Nanobody variants against a bacterial DUF4160 domain-containing protein

The target is a bacterial DUF4160 domain-containing protein: MPTFLQVGPYSFIFFSSDQREPAHIHVKRDRKLAKYWLDPITLEKNRGFKEHELNQIAKLITEHQPAILSAWHDYFDP

The starting nanobody, numbered sequentially rather than by an antibody scheme: QVQLQESGGGLVQAGGSLRLTCALSERISSFESMGWFRQPPGKEREFVASLLEFNGRTHYTDSVKGRFTISRDNAENTLYLQMNSLKTEDTAVYYCAASSLIVTTGPEYYKYWGQGTQVTVSS

Predicted structure:
Amino acid sequence: MPTFLQVGPYSFIFFSSDQREPAHIHVKRDRKLAKYWLDPITLEKNRGFKEHELNQIAKLITEHQPAILSAWHDYFDP
Amino acid sequence: QVQLQESGGGLVQAGGSLRLTCALSERISSFESMGWFRQPPGKEREFVASLLEFNGRTHYTDSVKGRFTISRDNAENTLYLQMNSLKTEDTAVYYCAASSLIVTTGPEYYKYWGQGTQVTVSS
């Protein structure tokens, strides 16, 4: 699974090979993992992140959304 | 206690307009996300529109884009849904919702819900 972006303690990772899923991204820090859909940006799954961390992550995804979406399509729809 | 109360529903002919209002018991800016959902007769509750506090960005389900507008008034502590060019398929109970999380379409992350207001669009 390639890491697309590292921002502070957060690693942004593409995790799924299922072509039927909409564009999404995983965010990892230590043992914590969250999954966000990208269009629109919304939380799908959270393991271990607190609310303030999720909101911080959501703001980072929003800031980088065009690049993350482009990278998703390059990886899964070459 | 967070309380949300919808108003402005009613009966309207297709092509008409309605404006829904959601009054909040707490400051609207205390929430990261505000949204409107609807439940058509015999169907599951579905996403309509959302508004994010931190950047003001809005999102709409495809069937309402260009016809519906979500907005807010912090001074009146209210959320609005302006519904134009109404269609019979817009008939539903409309709910406002709020979340402390930055979310858009997922109803499971909206913790606070109003009681709903009926919108009926006749042909």
């Amino acid at each position: 699974m390639p890491t697309f972006l590292q921002v502070g303690p957060y690693s942004f990772i593409f995790f799924s090979s299922d072509q039927r899923e909409p564009a999404h991204i995983h965010v990892k820090r230590d043992r914590k993992l969250a999954k966000y859909w990208l269009d629109p940006i919304t939380l799908e799954k959270n393991r271990g992140f607190k609310e303030h961390e999720l909101n911080q992550i959501a703001k980072l995804i929003t800031e980088h959304q065009p690049a993350i979406l482009s990278a998703w399509h390059d990886y899964f729809d070459p | 206690q967070v309380q949300l109360q919808e108003s402005g529903g009613g009966l309207v002919q297709a092509g008409g307009s309605l404006r829904l209002t959601c009054a909040l018991s707490e400051r609207i800016s205390s929430f990261e996300s505000m949204g409107w959902f609807r439940q058509p007769p015999g169907k599951e509750r579905e996403f309509v529109a959302s508004l994010l506090e931190f950047n003001g960005r809005t999102h709409y389900t495809d069937s309402v884009k260009g016809r519906f507008t979500i907005s807010r008034d912090n001074a009146e502590n209210t959320l609005y849904l302006q519904m134009n060019s109404l269609k019979t398929e817009d008939t539903a109970v409309y709910y406002c919702a709020a979340s402390s999380l930055i979310v858009t379409t997922g109803p499971e992350y909206y913790k606070y819900w109003g009681q709903g207001t009926q919108v009926t669009v006749s042909s």

All structures and binding effects described here are computed predictions, not measurements.

The first variant, L101->F + I102->S, scores far below the starting design. In the original CDR3 loop, L101 rests against target E51 and L54, while I102 lies against N55, A58 and K59 of the same target helix and hydrogen-bonds to N55 through its backbone. The variant has no reliable bound structure. A bulky ring at 101 may fit poorly, or serine may cover too little of the helix.

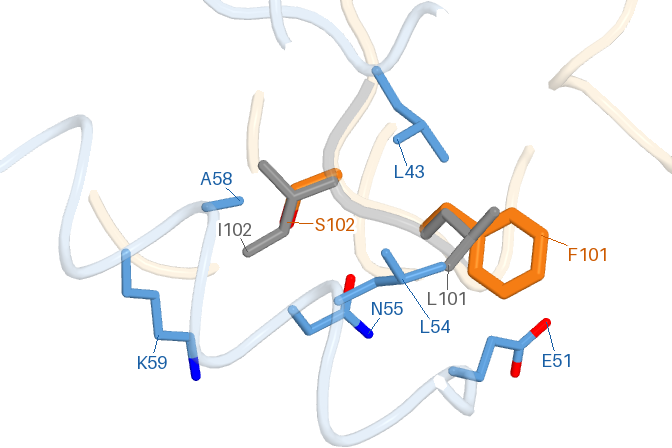
L101->F + I102->S laid onto the starting pose near target E51, L54, N55 and A58, with old side chains gray, new ones orange and target residues blue. In every panel, a dashed line is a polar contact in that particular model; only those that persist from model to model count as bonds in the text.

With I102->Q + T104->L, predicted binding is much weaker than at the start. Binder T104 touches target P40 and hydrogen-bonds to the I41 backbone, while its own backbone bonds to target T42. Leucine adds bulk there, and glutamine puts a polar amide where I102 covered the helix. The model cannot place this variant with confidence, and either swap could be responsible.

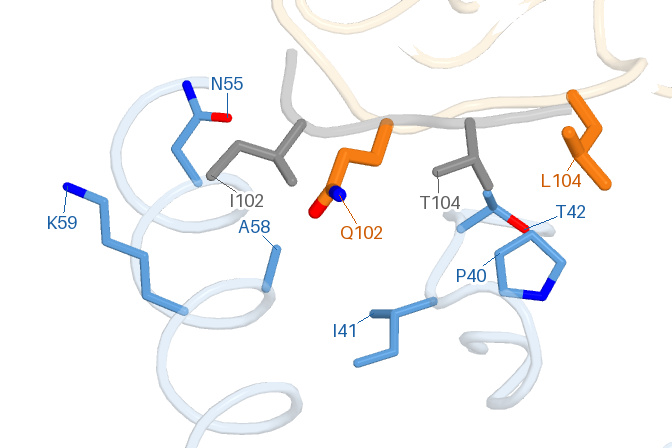
I102->Q + T104->L beside target P40, I41, T42, N55 and A58.

S100->H + L101->F + G106->S also badly underperforms the starting design in silico. Binder S100 hydrogen-bonds to target E51 and, through its backbone, to target N55, whereas G106 only grazes target T42. No dependable complex emerges. Two adjacent rings may crowd the helix, though neither is tested alone.

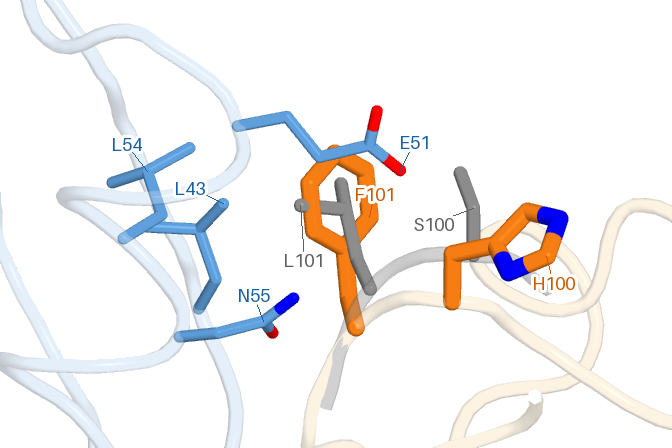
S100->H and L101->F near target L43, E51, L54 and N55.

F54->Y + S100->N is far less likely to bind than the start, by the model. F54, in CDR2, lies against target K59 and T62. Tyrosine adds a hydroxyl to that ring, and asparagine replaces the small serine that bonds to target E51. Both changes look modest, but the binding mode becomes uncertain, leaving no new contacts to explain the drop.

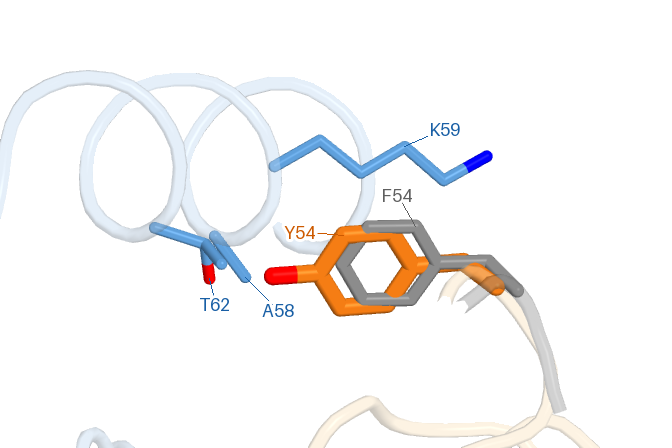
F54->Y laid onto the starting pose beside target A58, K59 and T62.

L101->I + T105->N scores above the starting design and becomes the current lead. I101 meets target E51 and L54 as leucine did, keeping a hydrophobic side chain of the same size on the helix. T105 brushed target P40 and T42, and N105 brushes only T42. Elsewhere, E32 in the binder's CDR1 gains contact with target N55. Isoleucine's different branching may seat the loop better, but these small contact changes do not show which swap helps.

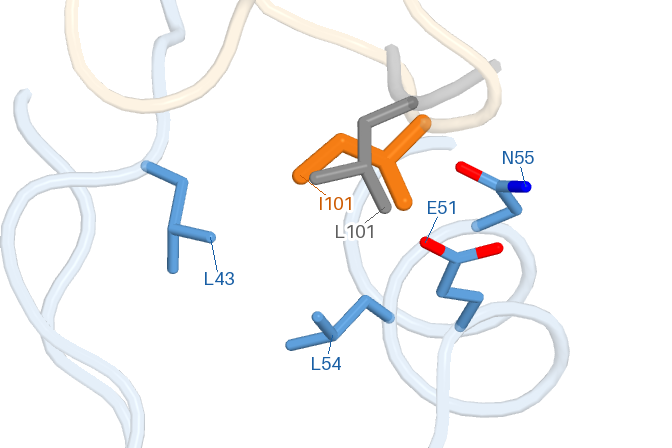
L101->I among target L43, E51, L54 and N55.

Adding F54->W + T104->V + E108->K makes predicted binding stronger, and all three swaps are carried forward. W54 offers a larger ring to the same target residues, K59 and T62. V104 gives up threonine's hydrogen bond to the target I41 backbone, but keeps its backbone bond to T42 and now rests on T42 as well as P40. E108 sat near target E44, acid beside acid; K108 makes no lasting contact, so any benefit probably comes from removing that repulsion. Binder Y109 also gains a hydrogen bond to the target N46 backbone. The credit belongs to the swaps as a group.

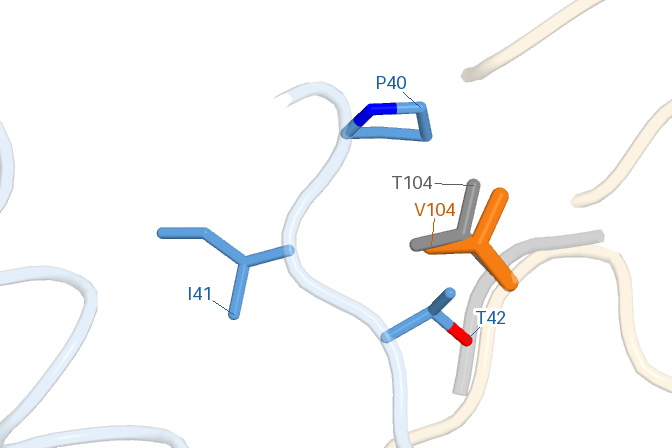
T104->V next to target P40, I41 and T42.

E32->D + G106->H is expected to hurt greatly relative to the current lead. Locally the contacts look reasonable: D32 hydrogen-bonds to target N55 where E32 leaned on it, and H106 touches target E44 and bonds to its backbone, where glycine had no stable partner. However, binder S100 loses its hydrogen bond to target E51. The new contacts may come at the cost of the loop's fit against the helix.

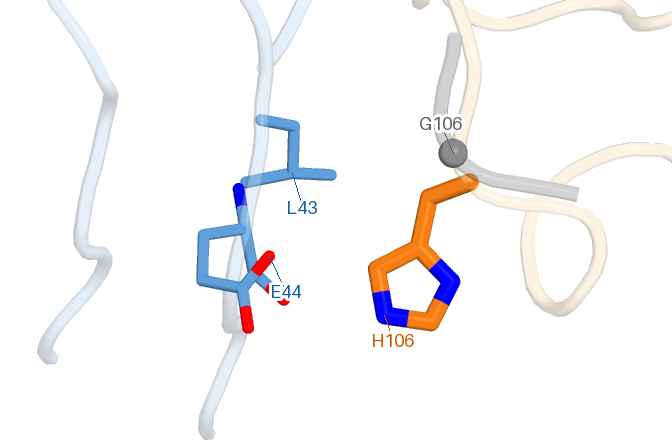
G106->H beside target L43 and E44.

E32->Y + N55->R + S100->L scores far below the current lead. The binder's own N55, in CDR2, only skims target T62, while E32 and S100 both engage target N55. All three replacements are larger, and leucine has no hydroxyl to offer target E51. Crowding and a lost hydrogen bond are plausible causes, but there is no trustworthy structure to check them against.

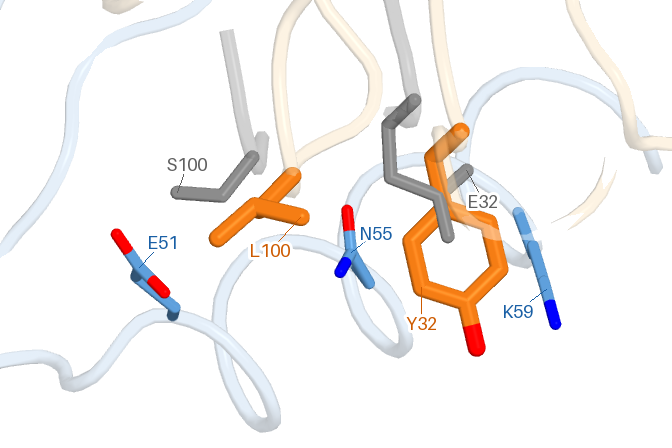
S100->L and E32->Y around target E51, N55 and K59.

For E32->H + I102->T, predicted binding is again much weaker than the current lead's. Threonine keeps isoleucine's branching but offers less hydrocarbon to target N55, A58 and K59, and histidine changes both shape and charge next to target N55. The model settles on no convincing arrangement, and the two effects cannot be separated.

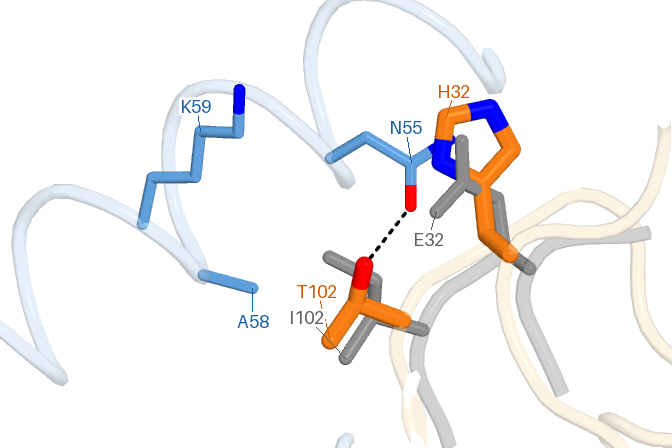
I102->T and E32->H near target N55, A58 and K59.

E32->T + H59->I + I102->L underperforms the current lead in silico by a wide margin. It alters three contacts at once: binder E32 on target N55, H59 in CDR2 on target P40, and I102 on the helix. Leucine preserves size and hydrophobicity at 102, yet the variant cannot be placed reliably. Shape may matter there, or the other swaps may do the damage.

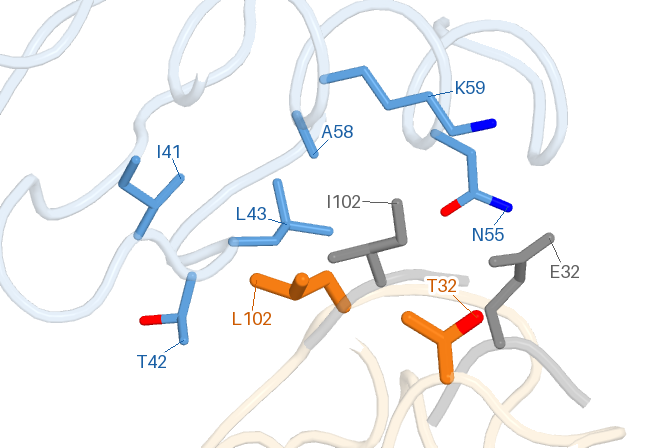
I102->L and E32->T with target I41, L43, N55, A58 and K59.

By the model, W54->D + S100->R + I102->Y is much less likely to bind than the current lead. D54 hardly reaches target K59, where tryptophan covered both K59 and T62. R100 keeps the backbone bond to target N55 but loses serine's bond to E51. Y102 also keeps its backbone bond, but its ring lies on target I41 and A58 instead of N55, A58 and K59. Binder Y109 picks up contacts with target K45 and N46, apparently too little to offset the losses along the helix.

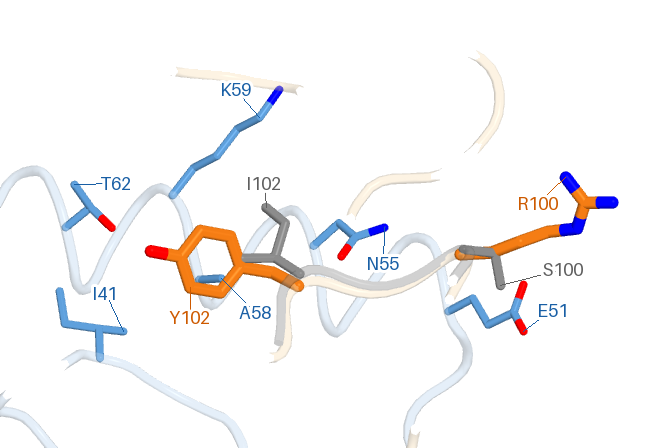
I102->Y and S100->R among target I41, E51, N55, A58 and K59.

V103->Q + G106->R outperforms the current lead in silico and replaces it. V103 made only glancing contact with target T42, whereas Q103 hydrogen-bonds to T42 and to the L43 backbone. R106 forms a salt bridge with target E44 from a position that had no steady partner. Binder Y109 loses its bond to the target N46 backbone. Both swaps supply polar partners to the target strand, which likely outweighs that loss, although their separate shares are unknown.

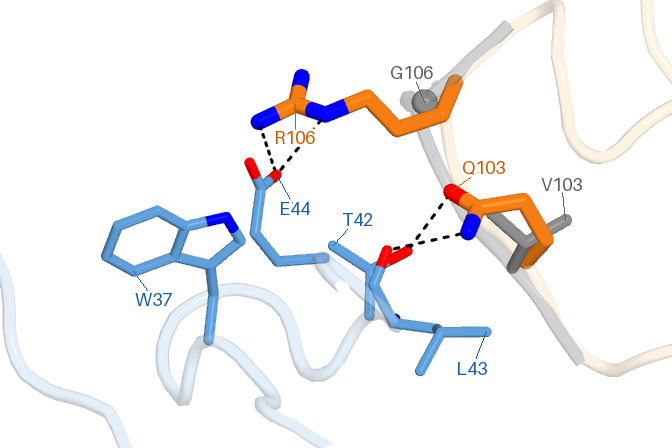
V103->Q + G106->R beside target W37, T42, L43 and E44.

Q103->F + R106->K + Y109->G scores far below this new lead. K106 retains the salt bridge with target E44. F103 trades glutamine's hydrogen bond to target T42 for nonpolar contact with I41, T42 and A58, and has a backbone-to-backbone bond with L43. Glycine removes the tyrosine that lay on target L43 and bonded to the E44 backbone. Binder V104 also loses its P40 contact and T42 backbone bond, and E32 leaves target N55, suggesting a disturbance that spreads beyond the swapped positions.

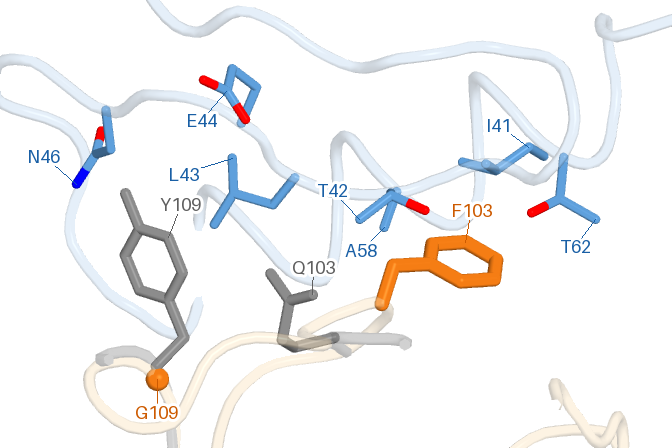
Q103->F and Y109->G near target I41, T42, L43, E44 and A58.

H59->L + I102->L + Q103->H gives weaker predicted binding than the current lead. L59 still touches target P40, and L102 keeps isoleucine's helix contacts. H103 loses the hydrogen bond to target T42, instead resting on I41 and bonding to the I41 and L43 backbones. Binder V104 shifts from target P40 to L43 and N105 settles on T42, while S100 loses its bond to target E51 and E32 its contact with N55. The binder seems to gain along the strand at the helix's expense.

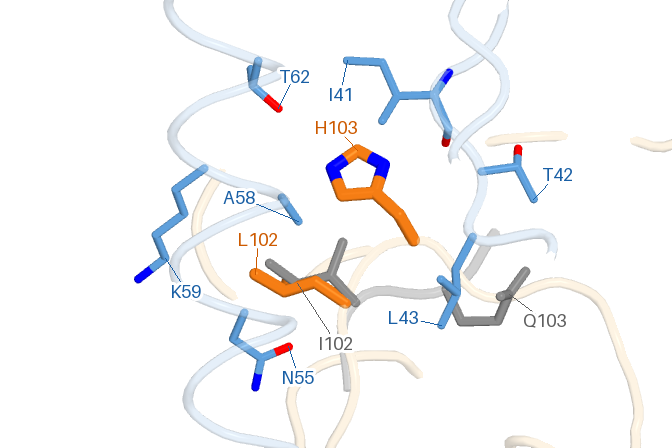
I102->L and Q103->H with target I41, T42, L43, N55 and A58.

W54->D + K108->Y is expected to hurt binding relative to the current lead. D54 touches target K59 and forms a salt bridge with it, but gives up tryptophan's contact with T62. Y108 finds no regular partner, where lysine just brushed target E44. A broad ring at 54 may be worth more than an exposed charge pair, though losing the positive charge at 108 could also contribute.

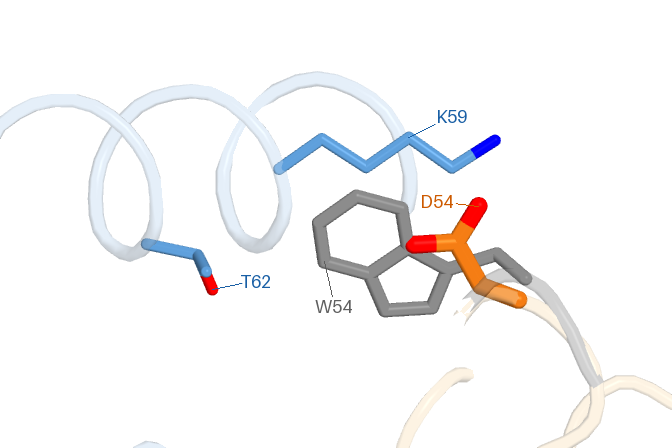
W54->D beside target K59 and T62.

R106->Y + Y109->Q scores far below the current lead. Y106 lies against target E44 but cannot form arginine's salt bridge, and Q109 still touches target L43 but loses the bond to the E44 backbone. Binder N105 gains a hydrogen bond to target T42, while Q103 and V104 lose theirs and I101 parts from target L54. The two contacts with E44 may therefore help hold the rest of CDR3 in place.

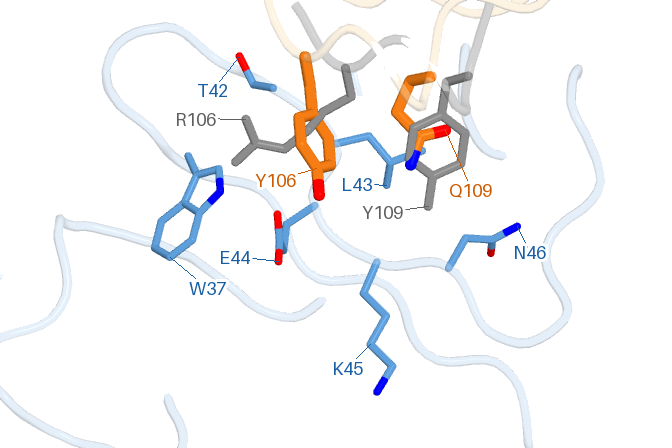
R106->Y + Y109->Q along target T42, L43, E44, K45 and N46.

The best design carries F54->W + L101->I + V103->Q + T104->V + T105->N + G106->R + E108->K. It scores far above the start, and its interface is modelled with confidence.

Its sequence: QVQLQESGGGLVQAGGSLRLTCALSERISSFESMGWFRQPPGKEREFVASLLEWNGRTHYTDSVKGRFTISRDNAENTLYLQMNSLKTEDTAVYYCAASSIIQVNRPKYYKYWGQGTQVTVSS

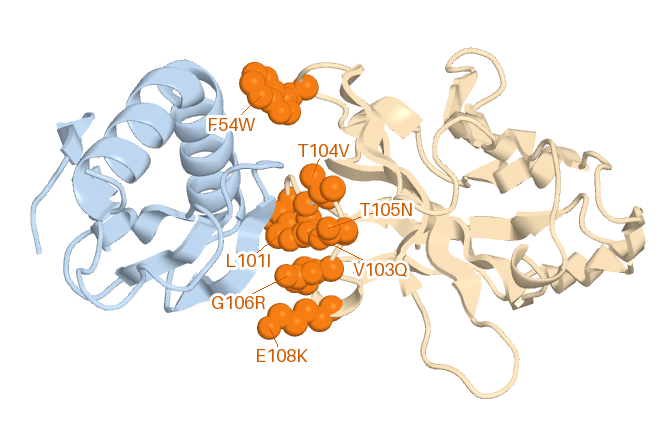
The whole final complex, with the target pale blue, the binder pale orange and side chains that differ from the start as orange spheres.

The predictions favor a binder that holds two neighboring target surfaces at once: the helix from E51 to T62, and the loop and strand from P40 to E44. On the helix, they favor a small hydrogen-bonding serine at binder position 100 for target E51, isoleucines at 101 and 102 for the surface from E51 to K59, and a large aromatic at 54 over K59 and T62. Target N55 takes backbone hydrogen bonds from binder 100 and 102, with binder E32 alongside.

On the loop and strand, they favor a polar glutamine at binder 103 for target T42 and the L43 backbone, a compact valine at 104 that shares target P40 with binder H59, and a tyrosine at 109 for target L43 and the E44 backbone. Near the acidic target E44, they prefer a positive side chain at 106 and no acid at 108.

The predictions disfavor variants with larger residues at binder 100, phenylalanine at 101, rings at 103, aspartate at 54, or replacements for E32, I102 or Y109. Every variant combines several swaps, so these preferences are inferences rather than isolated effects. A new local contact is also a poor guide by itself, since several variants gain one while losing established hydrogen bonds elsewhere, and their predicted binding is weaker.